# Tuning a minibinder against a LexA DNA-binding domain

The starting design was a helical minibinder of 94 residues, set against a LexA repressor DNA-binding domain-containing protein from a Chloroflexota bacterium. Every structure and binding outcome described here was predicted by computer, and none was measured.

Target sequence: MPAESKHSDSRQRRYDRLAVLDYIDTYIQTHQYSPSQRIIYRALKMSAPSVAHNALHALERQGLLTIKPMPRGWPTVLEITPLGVERLRQWRAEQEATSDEATQ

Starting design: SDEERLRRRKREFEEVIEAVAESEDDSEFDAYLLVFAFMLHRAPEAYRALSPETRREFKDVISEQRARYAARGEPRKAARLDRLLERLRRIERQ

Co-folded model of the target and the binder:
């Protein structure tokens, strides 16, 4: 059995829910509209759109994201909650600390 | 046809513009504006085809909200609206 924890490049995706939230936040800042589930699963190289669907709903259950249905024909809106923004700030700081540690 | 598709896209823009203008709170405003930005990405030509009066009135709605965000100490939200206004003016010049 290969040790999976040291082969991040052979396993191109760890579905850390905060990494999904980070992608959504960055996408909205760049494009000014929400990414679709299809865009998310492709960008994060998930195996199927259902993985993105499940990640989005998990984030909503945690109160980090709101999934707003819209009138027929309009895209679904994804919005990051104030709690989601704070959690992203903490997560991003942790990523930087881990990166600095690995450099040593 | 191309003309029928353009008329449909213009009606869709008019609907979302009205929804933004009639928003009851910031949450509704922000959500409808995200929809508007998606429609703008999809069909900038339909936005350009709206009357100059409609485009001007919409930009006034955005500018008023931008001022409210700035006054309430929400500069990131105000900056987002500044970027959208800049994008709208750019599309109008094409």
């Amino acid at each position: 059995m290969p040790a999976e924890s040291k082969h991040s490049d052979s396993r191109q995706r760890r579905y850390d829910r905060l990494a999904v939230l980070d992608y959504i936040d960055t996408y909205i800042q760049t494009h000014q509209y929400s990414p679709s589930q299809r865009i998310i699963y492709r960008a994060l190289k998930m195996s199927a759109p259902s993985v993105a669907h499940n990640a989005l709903h998990a984030l909503e259950r945690q109160g980090l994201l709101t999934i707003k249905p819209m009138p027929r024909g309009w895209p679904t809106v994804l919005e990051i909650t104030p709690l989601g923004v704070e959690r992203l700030r903490q997560w991003r700081a942790e990523q930087e600390a881990t990166s600095d540690e690995a450099t040593q | 046809s191309d003309e029928e598709r353009l008329r449909r896209r213009k009606r869709e823009f008019e609907e979302v513009i009205e929804a933004v203008a009639e928003s009851e709170d910031d949450s509704e405003f922000d959500a409808y504006l995200l929809v508007f930005a998606f429609m703008l990405h999809r069909a900038p030509e339909a936005y350009r085809a709206l009357s100059p009066e409609t485009r001007r009135e919409f930009k006034d709605v955005i500018s008023e909200q931008r001022a409210r965000y700035a006054a309430r100490g929400e500069p990131r939200k105000a900056a987002r609206l500044d970027r959208l206004l800049e994008r709208l003016r750019r599309i109008e010049r094409q």

Binder helix 2 made most of the contacts. Its L34, A37, F38 and H41 gathered around target Y33, while Y32, V35 and M39, with V16 from helix 1, lay against target W74. Hydrogen bonds joined S27 to target K68, the A31 backbone to target E79, and R87 in helix 5 to target H31 and Q32. Throughout, residues not marked as the target's belong to the binder.

## Design 1: D30Y+R80N

With D30Y+R80N, the design ranked worse than the start. In helix 2, Y30 leaned on target E79, which the aspartate had only grazed, and the neighbouring A31 lost its backbone hydrogen bond to that glutamate. In helix 5, N80 gave up a faint contact with target Q32. Either substitution could have been responsible.

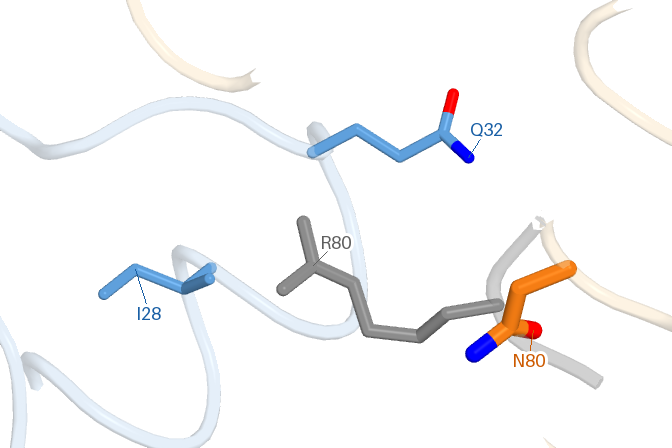
R80N near target I28 and Q32, with the old side chain in gray, the new one in orange and target residues in blue. In every panel, a dashed line is a polar contact in that particular model; the discussion ignores those that don't recur across predictions.

## Design 2: H41S+R87K

H41S+R87K made binding more likely, by the model, and this design became the current lead. S41 still rested on target Y33, though without histidine's hydrogen bond, and K87 preserved the hydrogen bonds to target Q32 and the target H31 backbone. Elsewhere A31 met target M70 and Y32 met target P71, while V35 left target P75 and M39 left target W74. Helix 2 may have settled more favorably, but neither substitution can be credited alone.

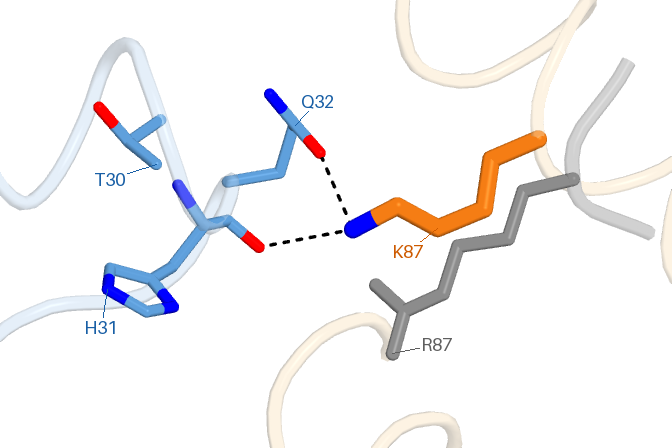
R87K beside target T30, H31 and Q32.

## Design 3: E15L+L33V

The pair E15L+L33V ranked far worse than the current lead. Both positions were peripheral: E15 in helix 1 brushed target R72 and W74, and L33 brushed target Q32. Afterwards only the light touch on target W74 remained. The cost may have been indirect, since the recently gained A31 and Y32 contacts vanished, as did the K87 hydrogen bond to target Q32.

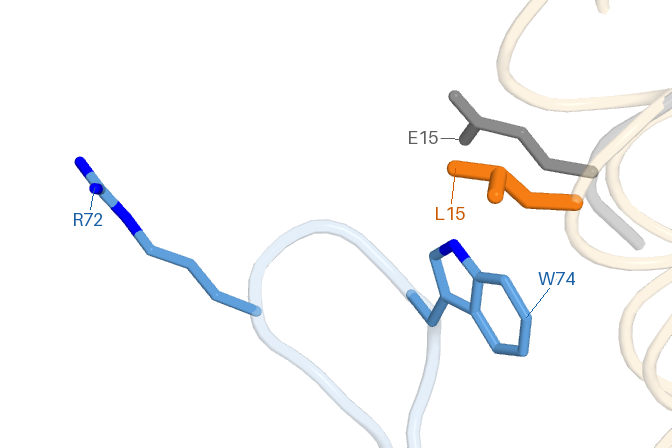
E15L with target R72 and W74.

## Design 4: V35S

By the model, V35S left the design less likely to bind. Valine had nestled against target M70 and W74, whereas serine hardly reached them. A small polar side chain probably covers this hydrophobic patch poorly.

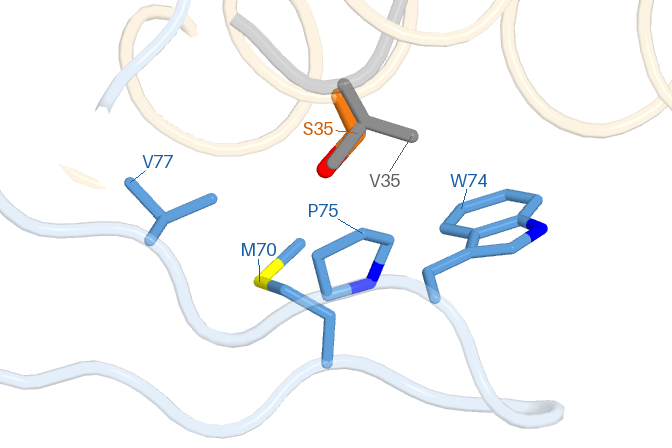
V35S among target M70, W74, P75 and V77.

## Design 5: L34F+S41L

Combining L34F+S41L gave a far worse ranking. F34 kept leucine's partners and added target I28, Q32 and S34, while L41 stayed on target Y33. However, A19, Y32 and V35 parted from target W74, P71 and M70, respectively. Extra bulk around target Y33 may have levered the binder off the adjoining patch.

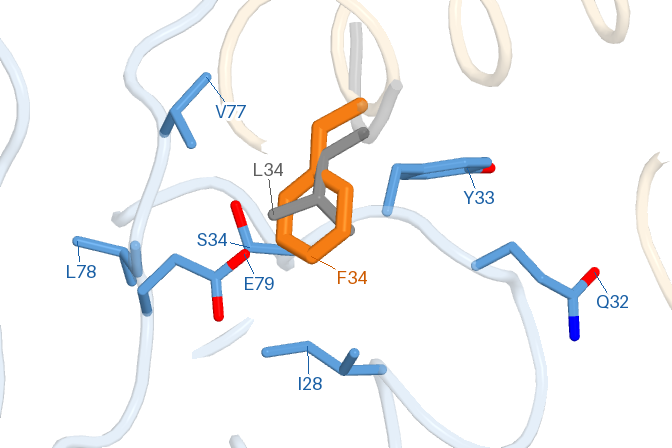
L34F with nearby target residues, including I28, Y33, V77 and E79.

## Design 6: F38D

F38D left the ranking about the same and was not kept. Phenylalanine had lain against target Y33 and P75, and aspartate held only the former. That so drastic a change was tolerated suggests the ring contributed little.

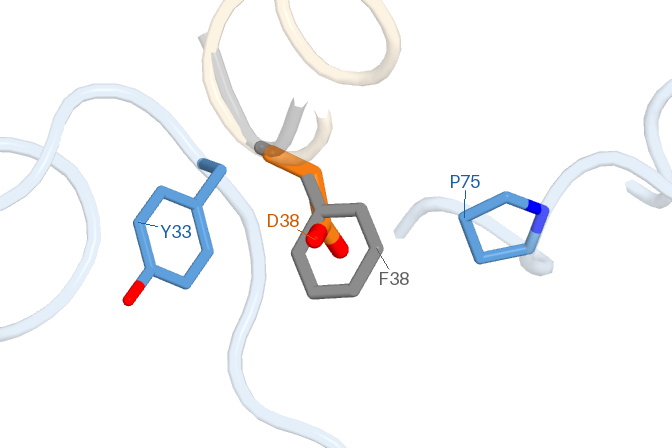
F38D next to target Y33 and P75.

## Design 7: R76N

The model judged the R76N design far less likely to bind. In the current lead, R76 in helix 5 formed a salt bridge with target D25 and lay against target V85, despite the like charge of target R92 nearby. Asparagine, short and neutral, made no lasting contact. Arginine's reach and charge probably anchored this helix.

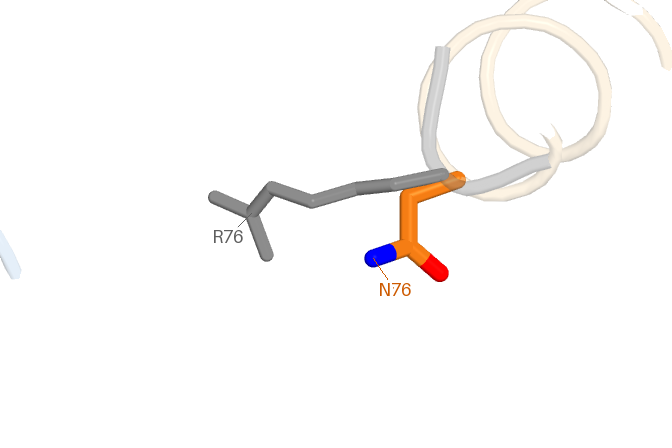
R76N, with the old binder overlaid on the new pose and no target residue near enough to draw.

## Design 8: E15Y+F38Y

E15Y+F38Y ranked far worse. Y38 retained phenylalanine's contacts with target Y33 and P75. Y15 settled onto target W74, which glutamate had only skimmed, while A19 lost that ring and A31 and Y32 lost target M70 and P71. Competition for the tryptophan is plausible, although the two substitutions were not separated.

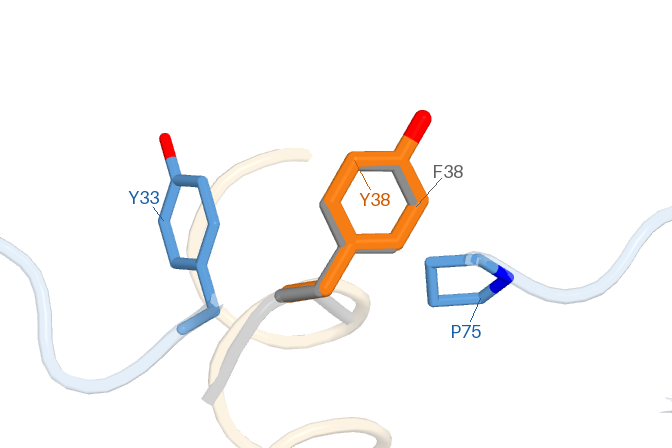
F38Y alongside target Y33 and P75.

## Design 9: V16F+A19F

Predicted binding became less likely with V16F+A19F. Both helix 1 positions touched target W74 before and after, but in helix 2, Y32, L34 and V35 came away from target P71, V77 and M70. The larger rings may have crowded a site that small side chains already filled.

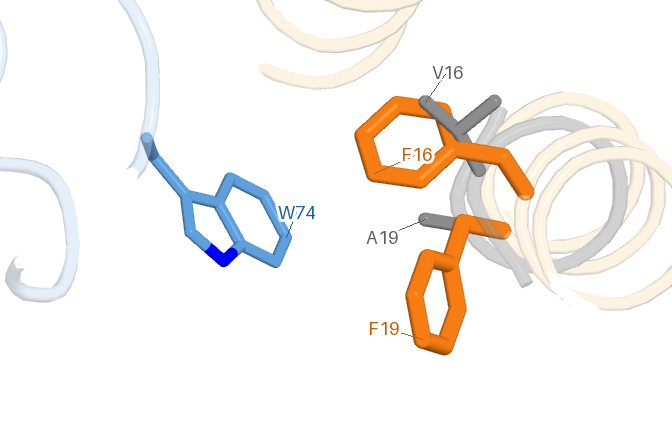
V16F+A19F around target W74.

## Design 10: F38N

The F38N design ranked about level with the current lead, which stayed in place. Asparagine met target Y33 and P75, as phenylalanine had. Again, this position seemed not to need an aromatic ring.

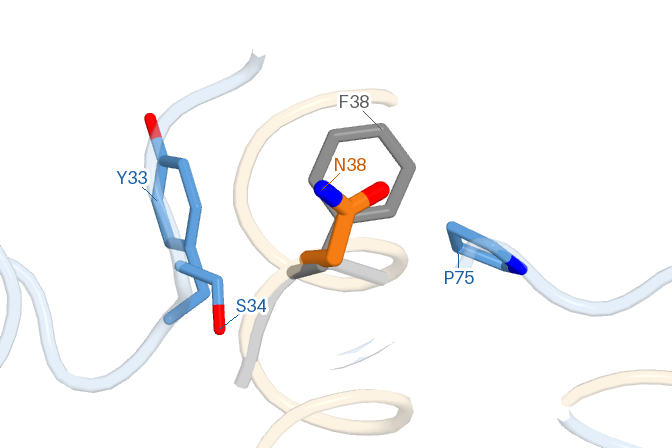
F38N with target Y33, S34 and P75.

## Design 11: L34M

L34M ranked better and joined H41S+R87K in the current lead. Methionine kept target Y33 and V77, let go of target E79, and reached target I28 and S34. A31 also gained target V77, and S41 formed a hydrogen bond to target Y33. A flexible, unbranched hydrophobic chain probably fitted this site more closely than leucine did.

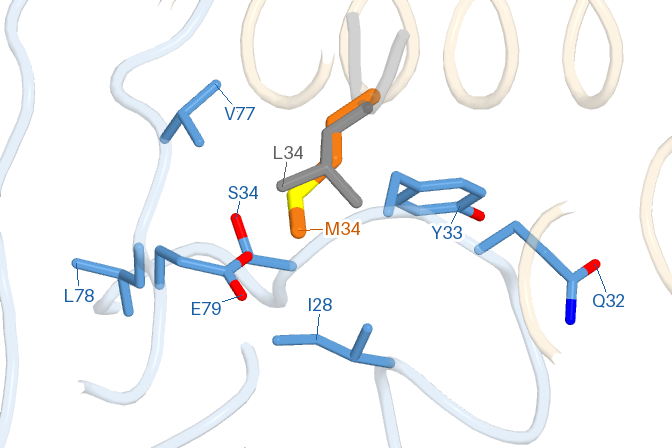
L34M amid target residues including I28, Y33, S34 and V77.

## Design 12: F38V+R80T

After F38V+R80T, the design was far less likely to bind, by the model. V38 still touched target Y33 and P75. In the current lead, R80 lay along target I28 and formed a salt bridge with target E79, but threonine merely grazed target Q32. Given the earlier tolerance at position 38, losing the arginine is the likelier cause, though it was not tested alone.

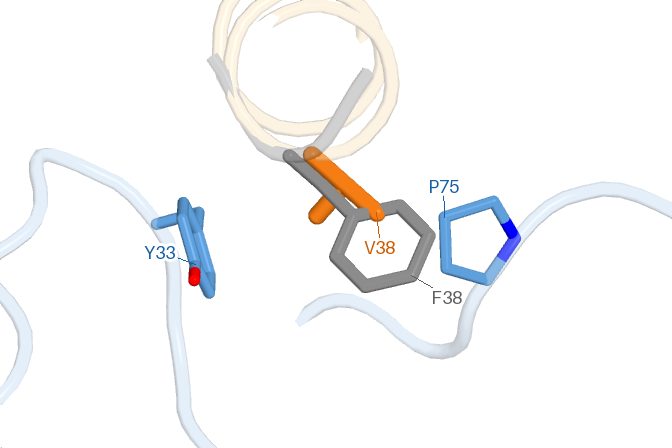
F38V beside target Y33 and P75.

## Design 13: V16S+Y32W

V16S+Y32W made little difference to the ranking and was not carried forward. W32 covered target M70, P71 and W74, just as tyrosine had. Positions 16 and 19 lost target W74, while M39 gained it. The substitutions may each have been harmless, or their effects may have cancelled.

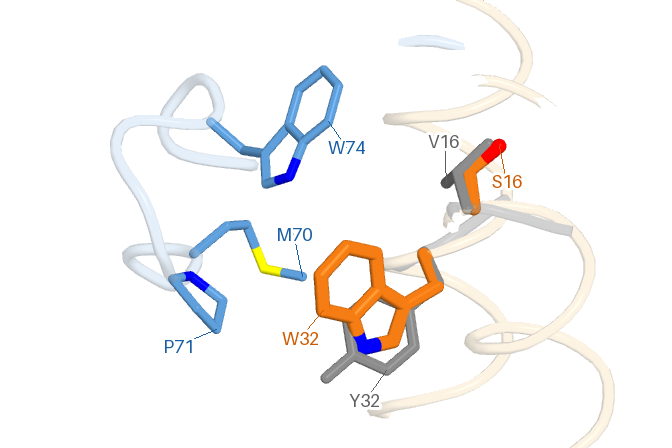
V16S+Y32W with target M70, P71 and W74.

## Design 14: E15W

On its own, E15W ranked worse. Glutamate had sat at the fringe of target R72 and W74, but tryptophan found no stable partner, and both V16 and A19 slipped off target W74. As with leucine and tyrosine here, removing a negative charge near target R72 may have contributed.

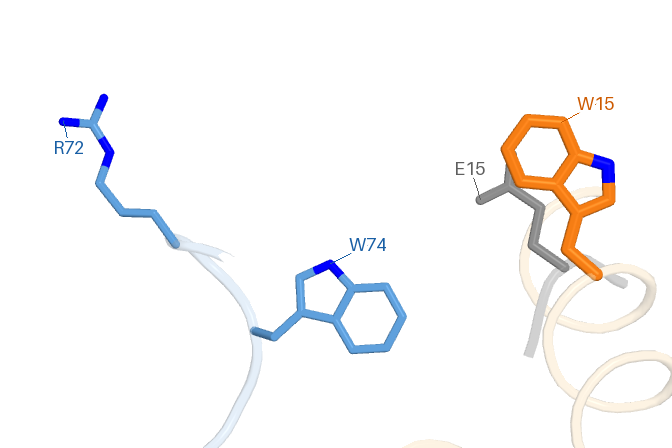
E15W near target R72 and W74.

## Design 15: M34K

M34K lowered the modelled likelihood of binding. Lysine retained target I28, Y33 and V77 but missed target S34, and the hydrogen bond from S41 to target Y33 disappeared. Although lysine is also long and unbranched, its charged tip probably suited these largely nonpolar surroundings less well.

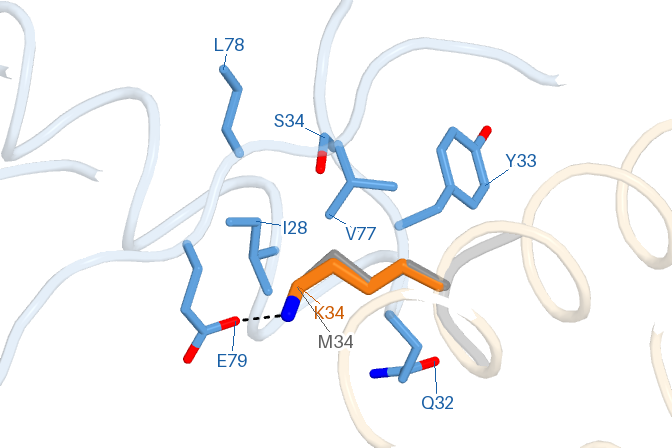
M34K among target residues including I28, Y33, S34 and V77.

## Design 16: V35K

The ranking was far worse with V35K. Lysine held target W74 but not target M70. Y32 also lost target M70, and V16 and A19 lost target W74. Together with the serine result, this suggests that position 35 needs a compact hydrophobic side chain.

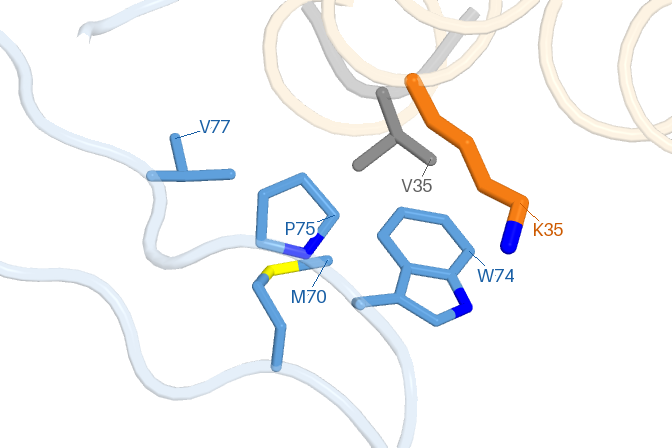
V35K with target M70, W74, P75 and V77.

## Design 17: R76V+K77E

By the model, R76V+K77E made binding far less likely. V76 lost both the salt bridge to target D25 and the contact with target V85. E77 lost lysine's slight touch on target E79, which its reversed charge might repel. The result echoed R76N, though the share due to K77E is unknown.

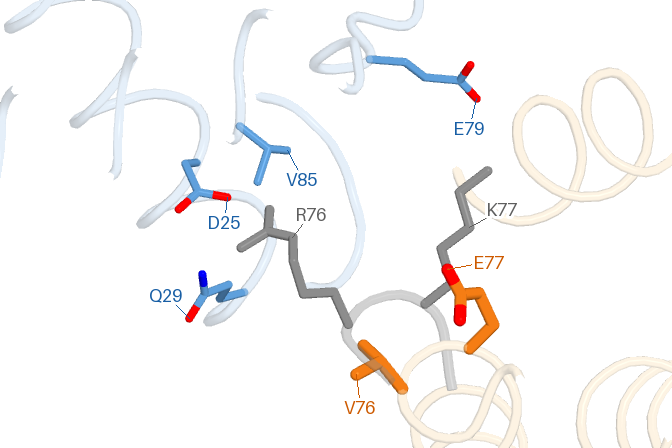
R76V+K77E with target D25, Q29, E79 and V85.

## Design 18: A31Y+A37Q

A31Y+A37Q ranked far worse. In helix 2, A31 had fitted against target M70 and V77, and A37 against target Q32 and Y33. The model could not place the altered binder reliably, so no new contacts explain the result. Larger side chains may simply have lacked room.

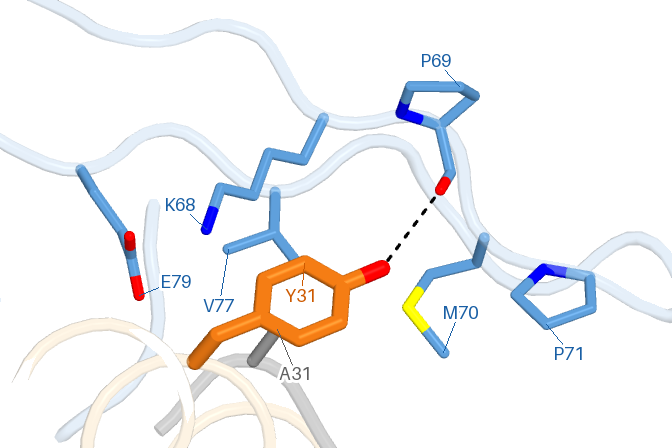
A31Y with target residues including K68, M70, V77 and E79.

## The final design

The best design overall was design 11, carrying L34M+H41S+R87K. It ranked far better than the start, and its interface was predicted with confidence.

Final sequence: SDEERLRRRKREFEEVIEAVAESEDDSEFDAYLMVFAFMLSRAPEAYRALSPETRREFKDVISEQRARYAARGEPRKAARLDRLLEKLRRIERQ

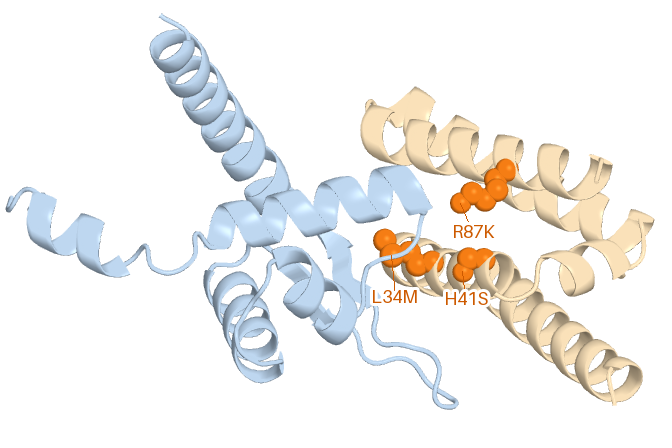
The whole final complex, with the target in pale blue, the binder in pale orange and side chains that differ from the start as orange spheres.

## What this target wants from a binder

The predictions favored a close, largely hydrophobic fit along helix 2: flexible methionine at 34 against target I28, Y33 and V77, compact valine at 35 against target M70 and W74, and probably small residues at 31 and 37. Only aromatic residues were tried at 32, while position 38 tolerated aspartate and asparagine. In helix 1, small V16 and A19 fared better than a pair of phenylalanines, and glutamate at 15 better than any design replacing it.

In helix 5, the predictions favored long, positive side chains, most clearly R76 facing target D25 and probably R80 facing target E79. K87 and the helix 2 residue S41, favored as a pair, supplied hydrogen bonds to target H31, Q32 and Y33.

The changes to avoid, by the model, were polar or charged residues at 35, lysine at 34, loss of the arginines at 76 and 80, and added bulk where small side chains already met the target.